Researcher: The target is an XRE family transcriptional regulator from Bacillota: MRNNLRNVRIEKGFKDVEELAGLLGISASYYYKIEQGKRTPSINLAKNIADELDHTVDELFFNNKLDVSSRCQGQSITKEVI

The starting antibody Fv, numbered sequentially along each of its heavy (HC) and light (LC) chains, is: VH: QVQLVQSGAEVKKPGSSVKVSCKASGGTLSGSPISWVRQAPGQGLEWMGWINADDGSTNYAQKFQGRVIITADESSNTAYMELNSLKSEDTAVYYCAKRDIDDIDFSSSDFYRATDIWGQGTMVTVSS VL: DIVLTQTPLSLPVSLGDQASISCRSSQSLLFSNGNTYLHWYLQKPGQSPKLLIYKVSRRASGVPDRFSGSGSGTDFTLKISRVEAEDLGVYFCSQKDPNAIYTFGAGTKLELK

Predicted starting complex, target first:
């Protein structure tokens, strides 16, 4: 299970997989298998998912160093707000 | 970066069919849908449909439902658009297009930037 | 189908002018997730269309910052801060609905006076 991917999907307002899958042009079943870790997306599909969710491929598909939980803000690849 | 190379121009009679190919090079068809878009001479753009090679999903514009068949062959890295029962109003340039996402320099306000890749277009002329 | 209405259909300019092109949709393009899938393309004479702006305001790769997009709901605008010769051509807005169905506006021709 790719928990980061699922959590971000829900946070971005895709409560149901079907809306995100539709925007990506894939079936909900195919997307679910990616989220469950049963399928590895192509790099291009991973980038498209990341773009729709406003996150990086690393953030969504690779375990971060979980041990940085409370302090993980520092290496955001998001543009700084200042 | 992927390039999309389309088959050559065709001249067809009314009532016949045309099948246009779109070959990806420098990358794959997978990852995002391949769309087919046409443009009649002096006119705007008209979306026909797409296919996603990842799972074979298709979607078609209602205007073309029943006349268009979009397929993909991953072994040859080629998508196809077949338009049946041709009429003179089907005379157009036919494009394939695909969206790619580039990694970006994080000095910008975006995580990623989109790039569309379009084929060179295929002129299909339906002679009266 | 969602209809996109572009105005003007022809926009004569001088080089260095600011240009502004409008796209109006027949219904709101705001999705329940807060996103809007409204895009802008430029087709230069004799060329395939090229993506300029996606999701209202995001510049595509390689697009200079003199191009900007704005708007919400049903009303959207593309602006060019200083028109250059390479900007001449036909501009199309497009949209993707929740079923991944696309429509295009009729186009706005940006041309020299």
């Amino acid at each position: 299970m790719r928990n980061n991917l699922r959590n971000v999907r829900i946070e971005k307002g895709f409560k149901d997989v079907e809306e995100l899958a539709g925007l990506l042009g894939i079936s909900a079943s195919y997307y679910y298998k990616i989220e469950q870790g049963k399928r590895t997306p192509s790099i291009n599909l991973a980038k498209n998912i990341a773009d729709e969710l406003d996150h990086t491929v690393d953030e969504l598909f690779f375990n971060n160093k979980l041990d940085v939980s409370s302090r993980c803000q520092g290496q955001s690849i998001t543009k700084e707000v200042i | 970066q992927v390039q999309l190379v389309q088959s050559g121009a065709e001249v067809k009679k009314p009532g016949s069919s045309v099948k246009v190919s779109c070959k990806a090079s420098g990358g794959t068809l997978s990852g995002s849908p391949i769309s087919w878009v046409r443009q009649a001479p002096g006119q705007g753009l008209e979306w026909m449909g797409w296919i996603n090679a990842d799972d074979g999903s298709t979607n078609y514009a209602q205007k073309f439902q029943g006349r268009v068949i979009i397929t993909a062959d991953e072994s040859s890295n080629t998508a196809y658009m077949e338009l049946n029962s041709l009429k003179s109003e089907d005379t157009a340039v036919y494009y394939c297009a695909k969206r790619d996402i580039d990694d970006i320099d994080f000095s910008s306000s975006d995580f990623y930037r989109a790039t569309d890749i379009w084929g060179q277009g295929t002129m299909v002329t339906v002679s009266s | 189908d969602i209809v996109l209405t572009q105005t003007p259909l022809s926009l004569p300019v001088s080089l260095g002018d600011q240009a502004s092109i409008s796209c109006r949709s027949s219904q709101s393009l705001l999705f329940s997730n807060g996103n809007t899938y409204l895009h802008w393309y430029l087709q230069k004479p004799g060329q395939s269309p090229k993506l300029l702006i996606y999701k209202v305001s995001r510049r595509a790769s390689g697009v200079p910052d003199r191009f900007s997009g704005s708007g919400s709901g049903t009303d959207f605008t593309l602006k060019i801060s200083r028109v250059e010769a390479e900007d001449l051509g036909v501009y199309f807005c497009s949209q993707k609905d929740p079923n991944a169905i696309y429509t295009f506006g009729a186009g706005t021709k940006l041309e020299l006076k």

Modeller: Every structure and binding effect here is computed, not measured.

Researcher: Tighter or looser binding with serine in place of HC Phe106 and arginine in place of LC Lys96?

Modeller: Looser, by prediction, so the starting design remains the template, our running best. Arginine keeps lysine's contacts with target Leu23 and adds a hydrogen bond to target Gly22's backbone, while HC 106 has no steady partner either way. The contacts don't explain the loss.

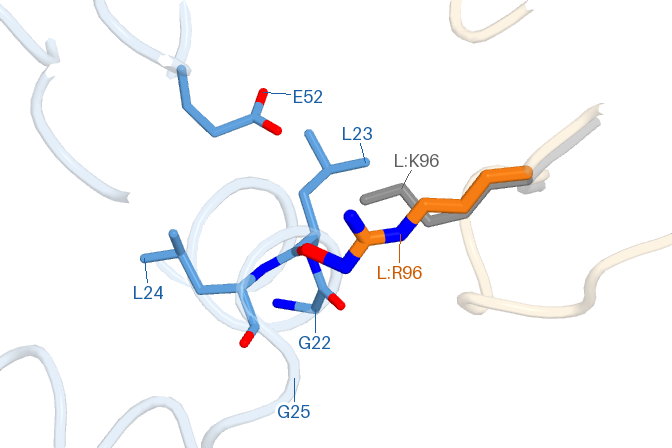
Arginine (orange) in place of LC Lys96 (gray), with target Gly22 and Leu23 (blue). These views use one predicted model apiece and draw its polar contacts as dashes; only those that persist from model to model count as bonds in the text.

Researcher: With isoleucine in place of HC Pro33 and glutamate in place of HC Asp103, would the binder lose grip?

Modeller: Yes, its predicted grip loosens greatly, and no reliable pose emerges. In the template, the proline grazes target Leu24 and Gly25, and the aspartate forms a salt bridge with target Lys47. Either change could be responsible.

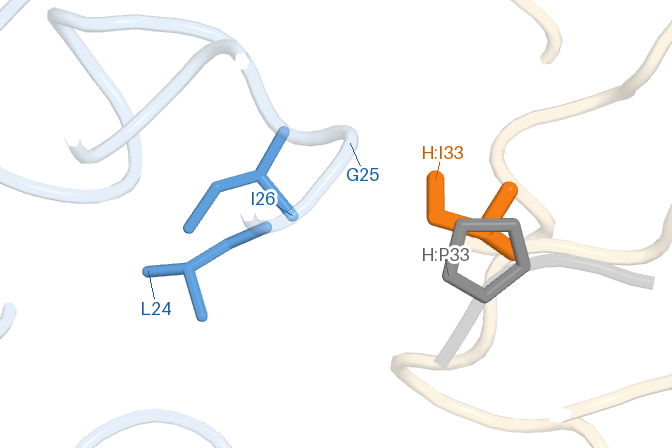
Isoleucine in place of HC Pro33, overlaid on the earlier pose, near target Leu24 and Gly25.

Researcher: Could glycine in place of HC Asp54, asparagine in place of HC Ser57 and histidine in place of LC Asn35 cost some grip?

Modeller: Yes, the modelled grip loosens. Glycine loses aspartate's packing against target Tyr30 and Leu45, HC 57 stays peripheral, and the pose shifts. Histidine's new hydrogen bond to target Asp54 apparently cannot compensate.

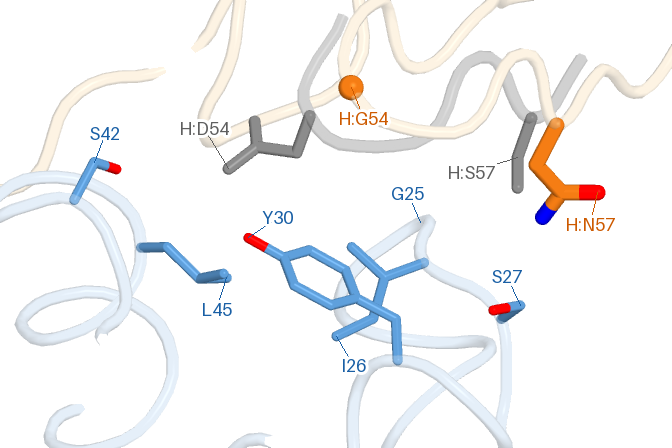
Asparagine and glycine in place of HC Ser57 and Asp54, near target Ser27, Tyr30 and Leu45.

Researcher: Would binding be better or worse with lysine in place of HC Pro33, glutamate in place of HC Asp55 and histidine in place of LC Lys96?

Modeller: Far worse, the prediction says, with no trustworthy pose. The original aspartate and lysine hydrogen-bond to the target backbone at Ser27 and Leu23, which may demand a particular reach.

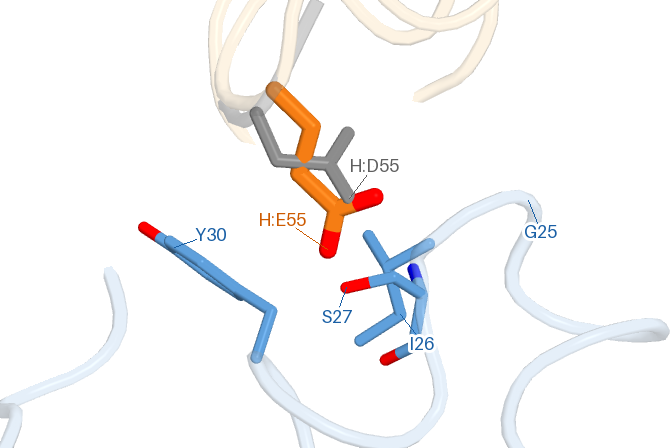
Glutamate in place of HC Asp55, overlaid on the earlier pose, near target Ser27 and Tyr30.

Researcher: Would binding suffer with tyrosine in place of HC Asp54, histidine in place of HC Phe111 and glutamate in place of LC Lys96?

Modeller: Yes, predicted binding suffers badly, and the placement is uncertain. Glutamate cannot donate lysine's hydrogen bond to target Leu23, though disturbed HC packing at target Tyr30 or Thr56 could also matter.

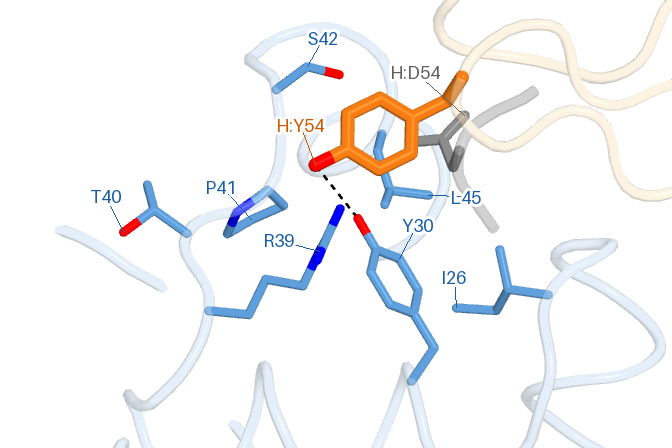
Tyrosine in place of HC Asp54, near target Tyr30 and Leu45.

Researcher: Are serine in place of HC Gly31, tyrosine in place of HC Asp55 and asparagine in place of LC Tyr37 likely to hurt?

Modeller: Yes, they are expected to hurt severely. The original residues hydrogen-bond to target Asn48, Ser27 and Glu52, respectively. Without a dependable new pose, it is unclear which bonds survive.

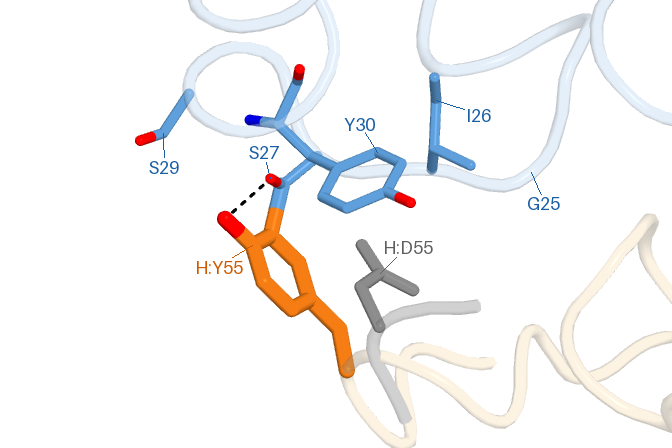
Tyrosine in place of HC Asp55, near target Ser27 and Tyr30.

Researcher: Tighter or looser with isoleucine in place of HC Pro33, arginine in place of HC Phe106 and phenylalanine in place of HC Tyr112?

Modeller: Much looser, as computed, with no settled pose. Phenylalanine lacks the hydroxyl for tyrosine's bond to target Val57's backbone. Each step replacing HC Pro33 fares badly, suggesting its rigidity matters, though none isolates it.

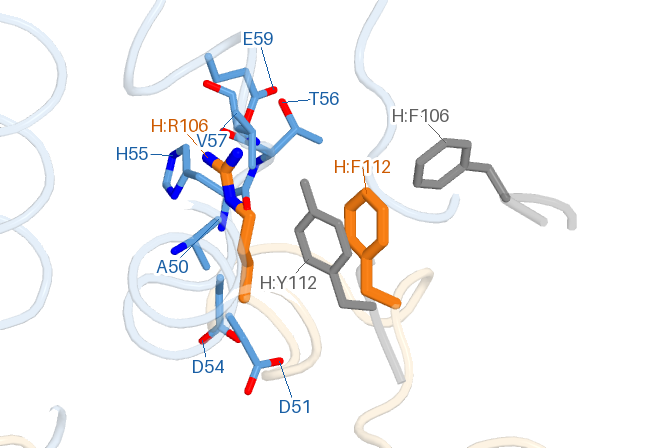
Phenylalanine and arginine in place of HC Tyr112 and Phe106, overlaid on the earlier pose, near target Thr56 and Val57.

Researcher: With leucine in place of HC Ile101 and arginine in place of HC Ser109, would the binder lose grip?

Modeller: No, its predicted grip tightens, and this becomes the template. Where serine had no steady partner, arginine lies against target Thr56 and pairs with target Glu59. Leucine keeps target Asn48, trades packing at target Lys47 and Asp51 for Asn44, and bonds to that lysine through its backbone. The pose shifts, and HC Arg99 and Ile104 gain hydrogen bonds, so the benefit may come from reseating the CDR-H3 loop.

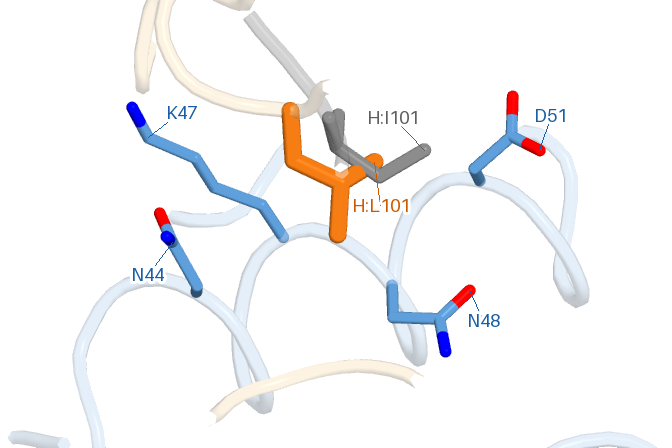
Leucine in place of HC Ile101, near target Asn44, Lys47 and Asn48.

Researcher: Could tyrosine in place of HC Trp50, phenylalanine in place of HC Asn52 and serine in place of HC Phe106 cost some grip?

Modeller: Yes, the modelled grip loosens sharply, and the pose moves. Tyrosine still covers target Gly25, but phenylalanine cannot make asparagine's bonds to the target backbone. HC Phe106, which in this template nestles against target Ile43, Lys47 and Val57, gives way to a serine with no lasting contact.

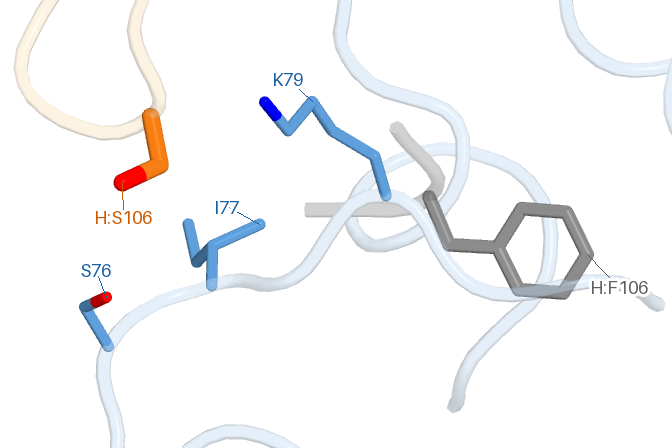
Serine in place of HC Phe106, with the old binder overlaid on the new pose, near target Ser76, Ile77 and Lys79.

Researcher: Better or worse with alanine in place of HC Asp55, tryptophan in place of HC Ile104 and histidine in place of HC Asp105?

Modeller: Worse, by prediction. Alanine keeps the packing against target Ile26 and Tyr30 but loses the bond to target Ser27. Tryptophan, perhaps too bulky, gives up isoleucine's packing and backbone bond at target Lys47. HC 105 stays unengaged.

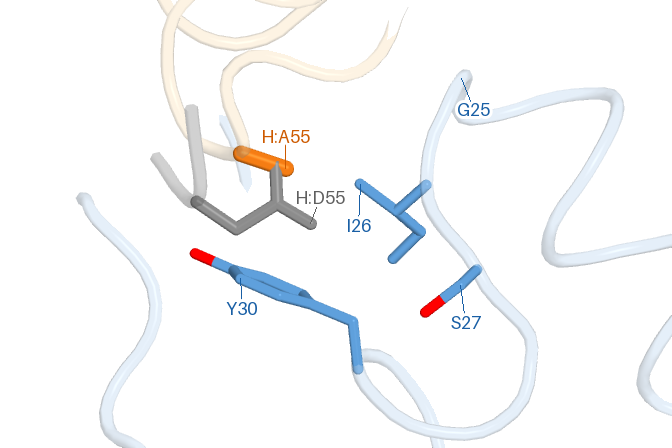
Alanine in place of HC Asp55, near target Ile26, Ser27 and Tyr30.

Researcher: Would binding suffer with histidine in place of HC Arg99 and asparagine in place of HC Phe111?

Modeller: Yes, computed binding suffers greatly, leaving no credible pose. The arginine bonds to target Asn48 and pairs with target Asp51, which shorter, mostly neutral histidine probably cannot match. Phenylalanine's packing against target Ala50 and Asp51 is also at stake.

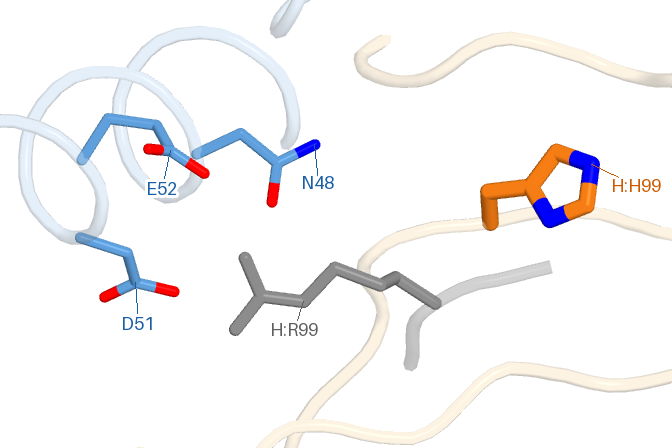
Histidine in place of HC Arg99, near target Asn48 and Asp51.

Researcher: Are asparagine in place of HC Phe106 and methionine in place of LC Asn33 likely to hurt?

Modeller: Yes, they are predicted to hurt. HC 106 keeps its backbone bonds to target Val57 and Asp58 but leaves target Ile43 and Lys47, and a polar side chain may suit this spot poorly. LC 33 also moves from target Phe14 to Lys12 and Gly13.

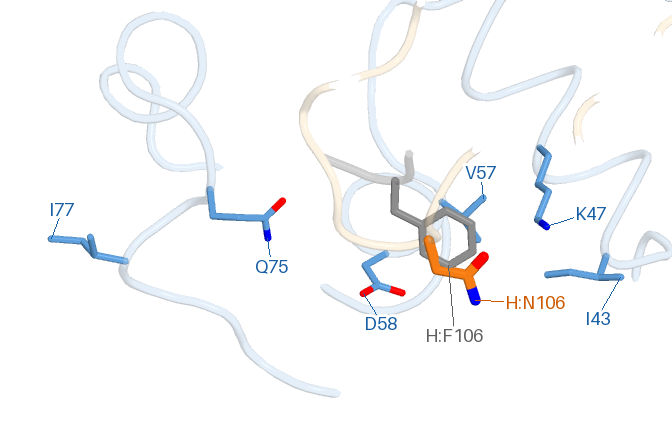
Asparagine in place of HC Phe106, near target Ile43, Val57 and Asp58.

Researcher: Tighter or looser with threonine in place of both HC Ser30 and HC Asp54, and glutamate in place of HC Asp55?

Modeller: Far looser, as modelled. HC 30 stays marginal and glutamate still bonds to target Ser27, but HC 54 loses its bonds to target Tyr30 and Ser42 and its packing against target Leu45. HC Arg99 also releases target Asn48.

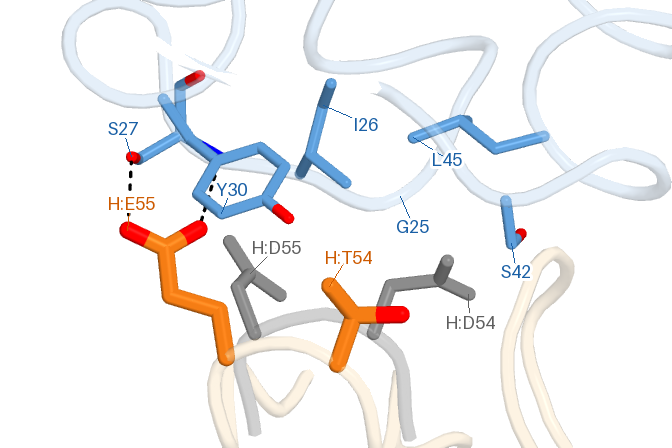
Glutamate and threonine in place of HC Asp55 and Asp54, near target Ser27, Tyr30 and Ser42.

Researcher: With asparagine in place of HC Asp105, alanine in place of HC Ser107 and glycine in place of LC Ser32, would the binder lose grip?

Modeller: No, its expected grip stays about the same, and the template stands. Both HC positions make little contact. Glycine drops serine's hydrogen bond to target Glu19, suggesting that bond is dispensable or offset elsewhere.

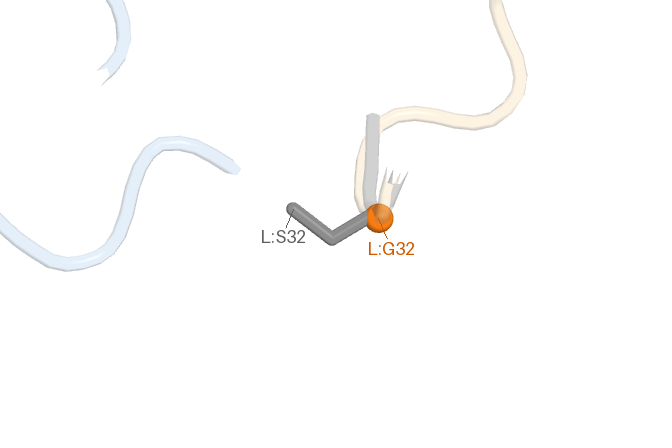
Glycine in place of LC Ser32, with the old binder overlaid on the new pose.

Researcher: Could tyrosine in place of HC Trp50 and glutamine in place of HC Ala114 cost some grip?

Modeller: No, the predicted grip tightens, and both enter the template. Tyrosine covers target Gly25 as tryptophan does, while glutamine, longer than alanine, just reaches target Asp51. These small differences don't clearly explain the gain, but the earlier loss with this tyrosine probably reflects its companion changes.

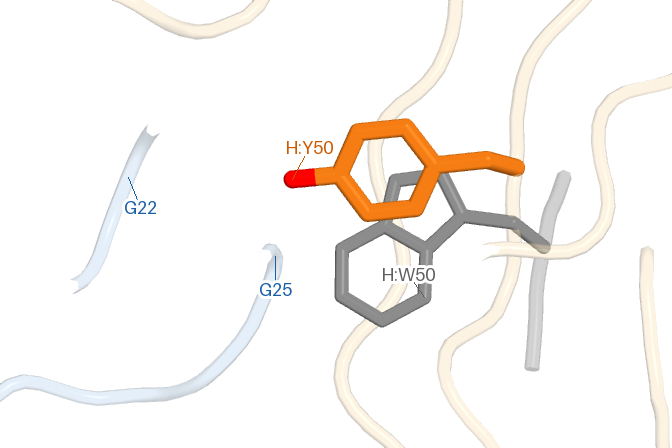
Tyrosine in place of HC Trp50, near target Gly22 and Gly25.

Researcher: Better or worse with valine in place of LC Leu30 and lysine in place of LC Asn35?

Modeller: Worse, by computation. LC 30 stays unengaged, while lysine gains a bond to target Glu52's backbone and a salt bridge with target Asp54. However, HC Arg99 loses its hold on target Asn48 and Asp51, which plausibly costs more.

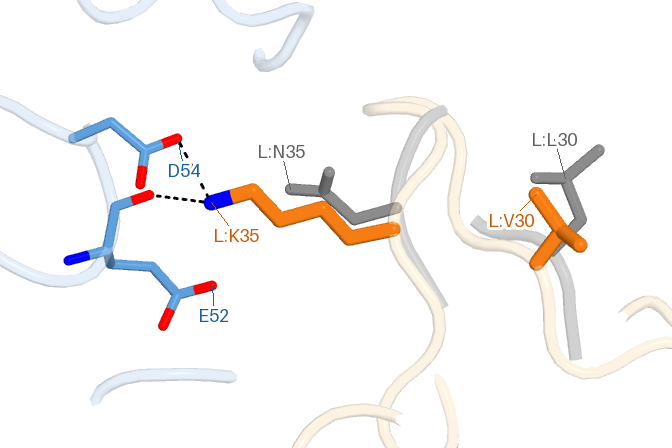
Lysine and valine in place of LC Asn35 and Leu30, with target Glu52 and Asp54.

Researcher: Would binding suffer with threonine in place of HC Asp102, isoleucine in place of HC Phe106 and methionine in place of LC Phe31?

Modeller: No, predicted binding improves, making this the template. Isoleucine packs less widely than phenylalanine but stays hydrophobic against target Val57, keeping the backbone bonds to target Val57 and Asp58. Methionine preserves packing against target Glu19 and Leu23, and HC 102 still only brushes target Lys47. No new contact explains the gain.

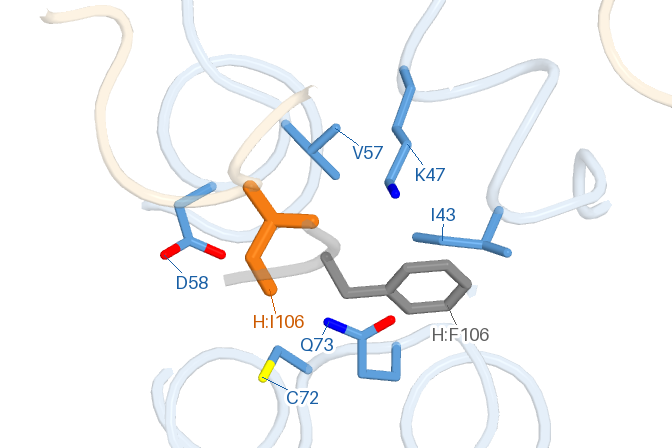
Isoleucine in place of HC Phe106, near target Val57 and Asp58.

Researcher: Are aspartate in place of HC Asn52 and tyrosine in place of HC Arg109 likely to hurt?

Modeller: Yes, they are predicted to hurt badly, with no convincing pose. Aspartate cannot donate asparagine's hydrogen bond to target Leu24's backbone, and tyrosine lacks the charge for arginine's salt bridges, now with target Asp51 and Asp54.

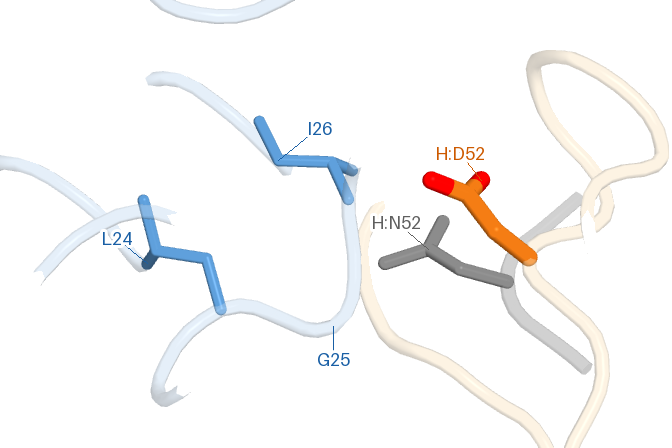
Aspartate in place of HC Asn52, overlaid on the earlier pose, near target Leu24, Gly25 and Ile26.

Researcher: Which design comes out best?

Modeller: The one carrying HC Tyr50, Leu101, Thr102, Ile106, Arg109 and Gln114 with LC Met31, predicted to bind far better than the start: VH: QVQLVQSGAEVKKPGSSVKVSCKASGGTLSGSPISWVRQAPGQGLEWMGYINADDGSTNYAQKFQGRVIITADESSNTAYMELNSLKSEDTAVYYCAKRDLTDIDISSRDFYRQTDIWGQGTMVTVSS VL: DIVLTQTPLSLPVSLGDQASISCRSSQSLLMSNGNTYLHWYLQKPGQSPKLLIYKVSRRASGVPDRFSGSGSGTDFTLKISRVEAEDLGVYFCSQKDPNAIYTFGAGTKLELK

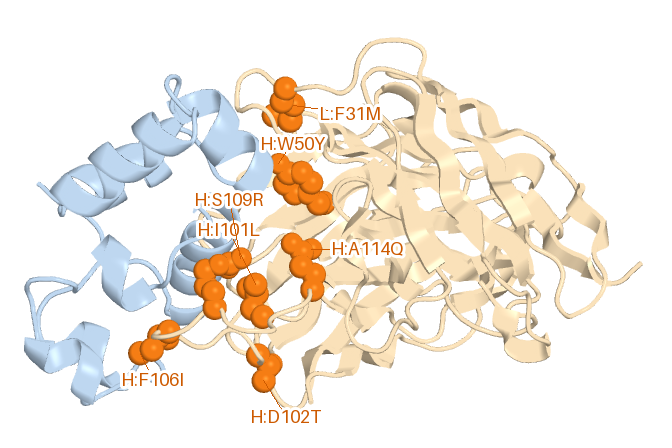
The final complex, with the target pale blue, the binder pale orange and changed side chains as orange spheres.

Researcher: What does this target want from a binder?

Modeller: The predictions favor arginines at HC 99 and 109 facing target Asp51 and Asp54, and aliphatic side chains at HC 101, 104 and 106 along target Asn48, Lys47 and Val57. Around target Leu23 to Tyr30, they favor proline at HC 33, an aromatic at HC 50, short aspartates at HC 54 and 55, and hydrogen-bond donors in HC Asn52 and LC Lys96. LC Tyr37 spans target Leu23 and Glu52.

They disfavor removing those donors or charges, making HC 106 polar, or adding a salt bridge at HC Arg99's expense. Since every step combines changes, each preference remains an inference.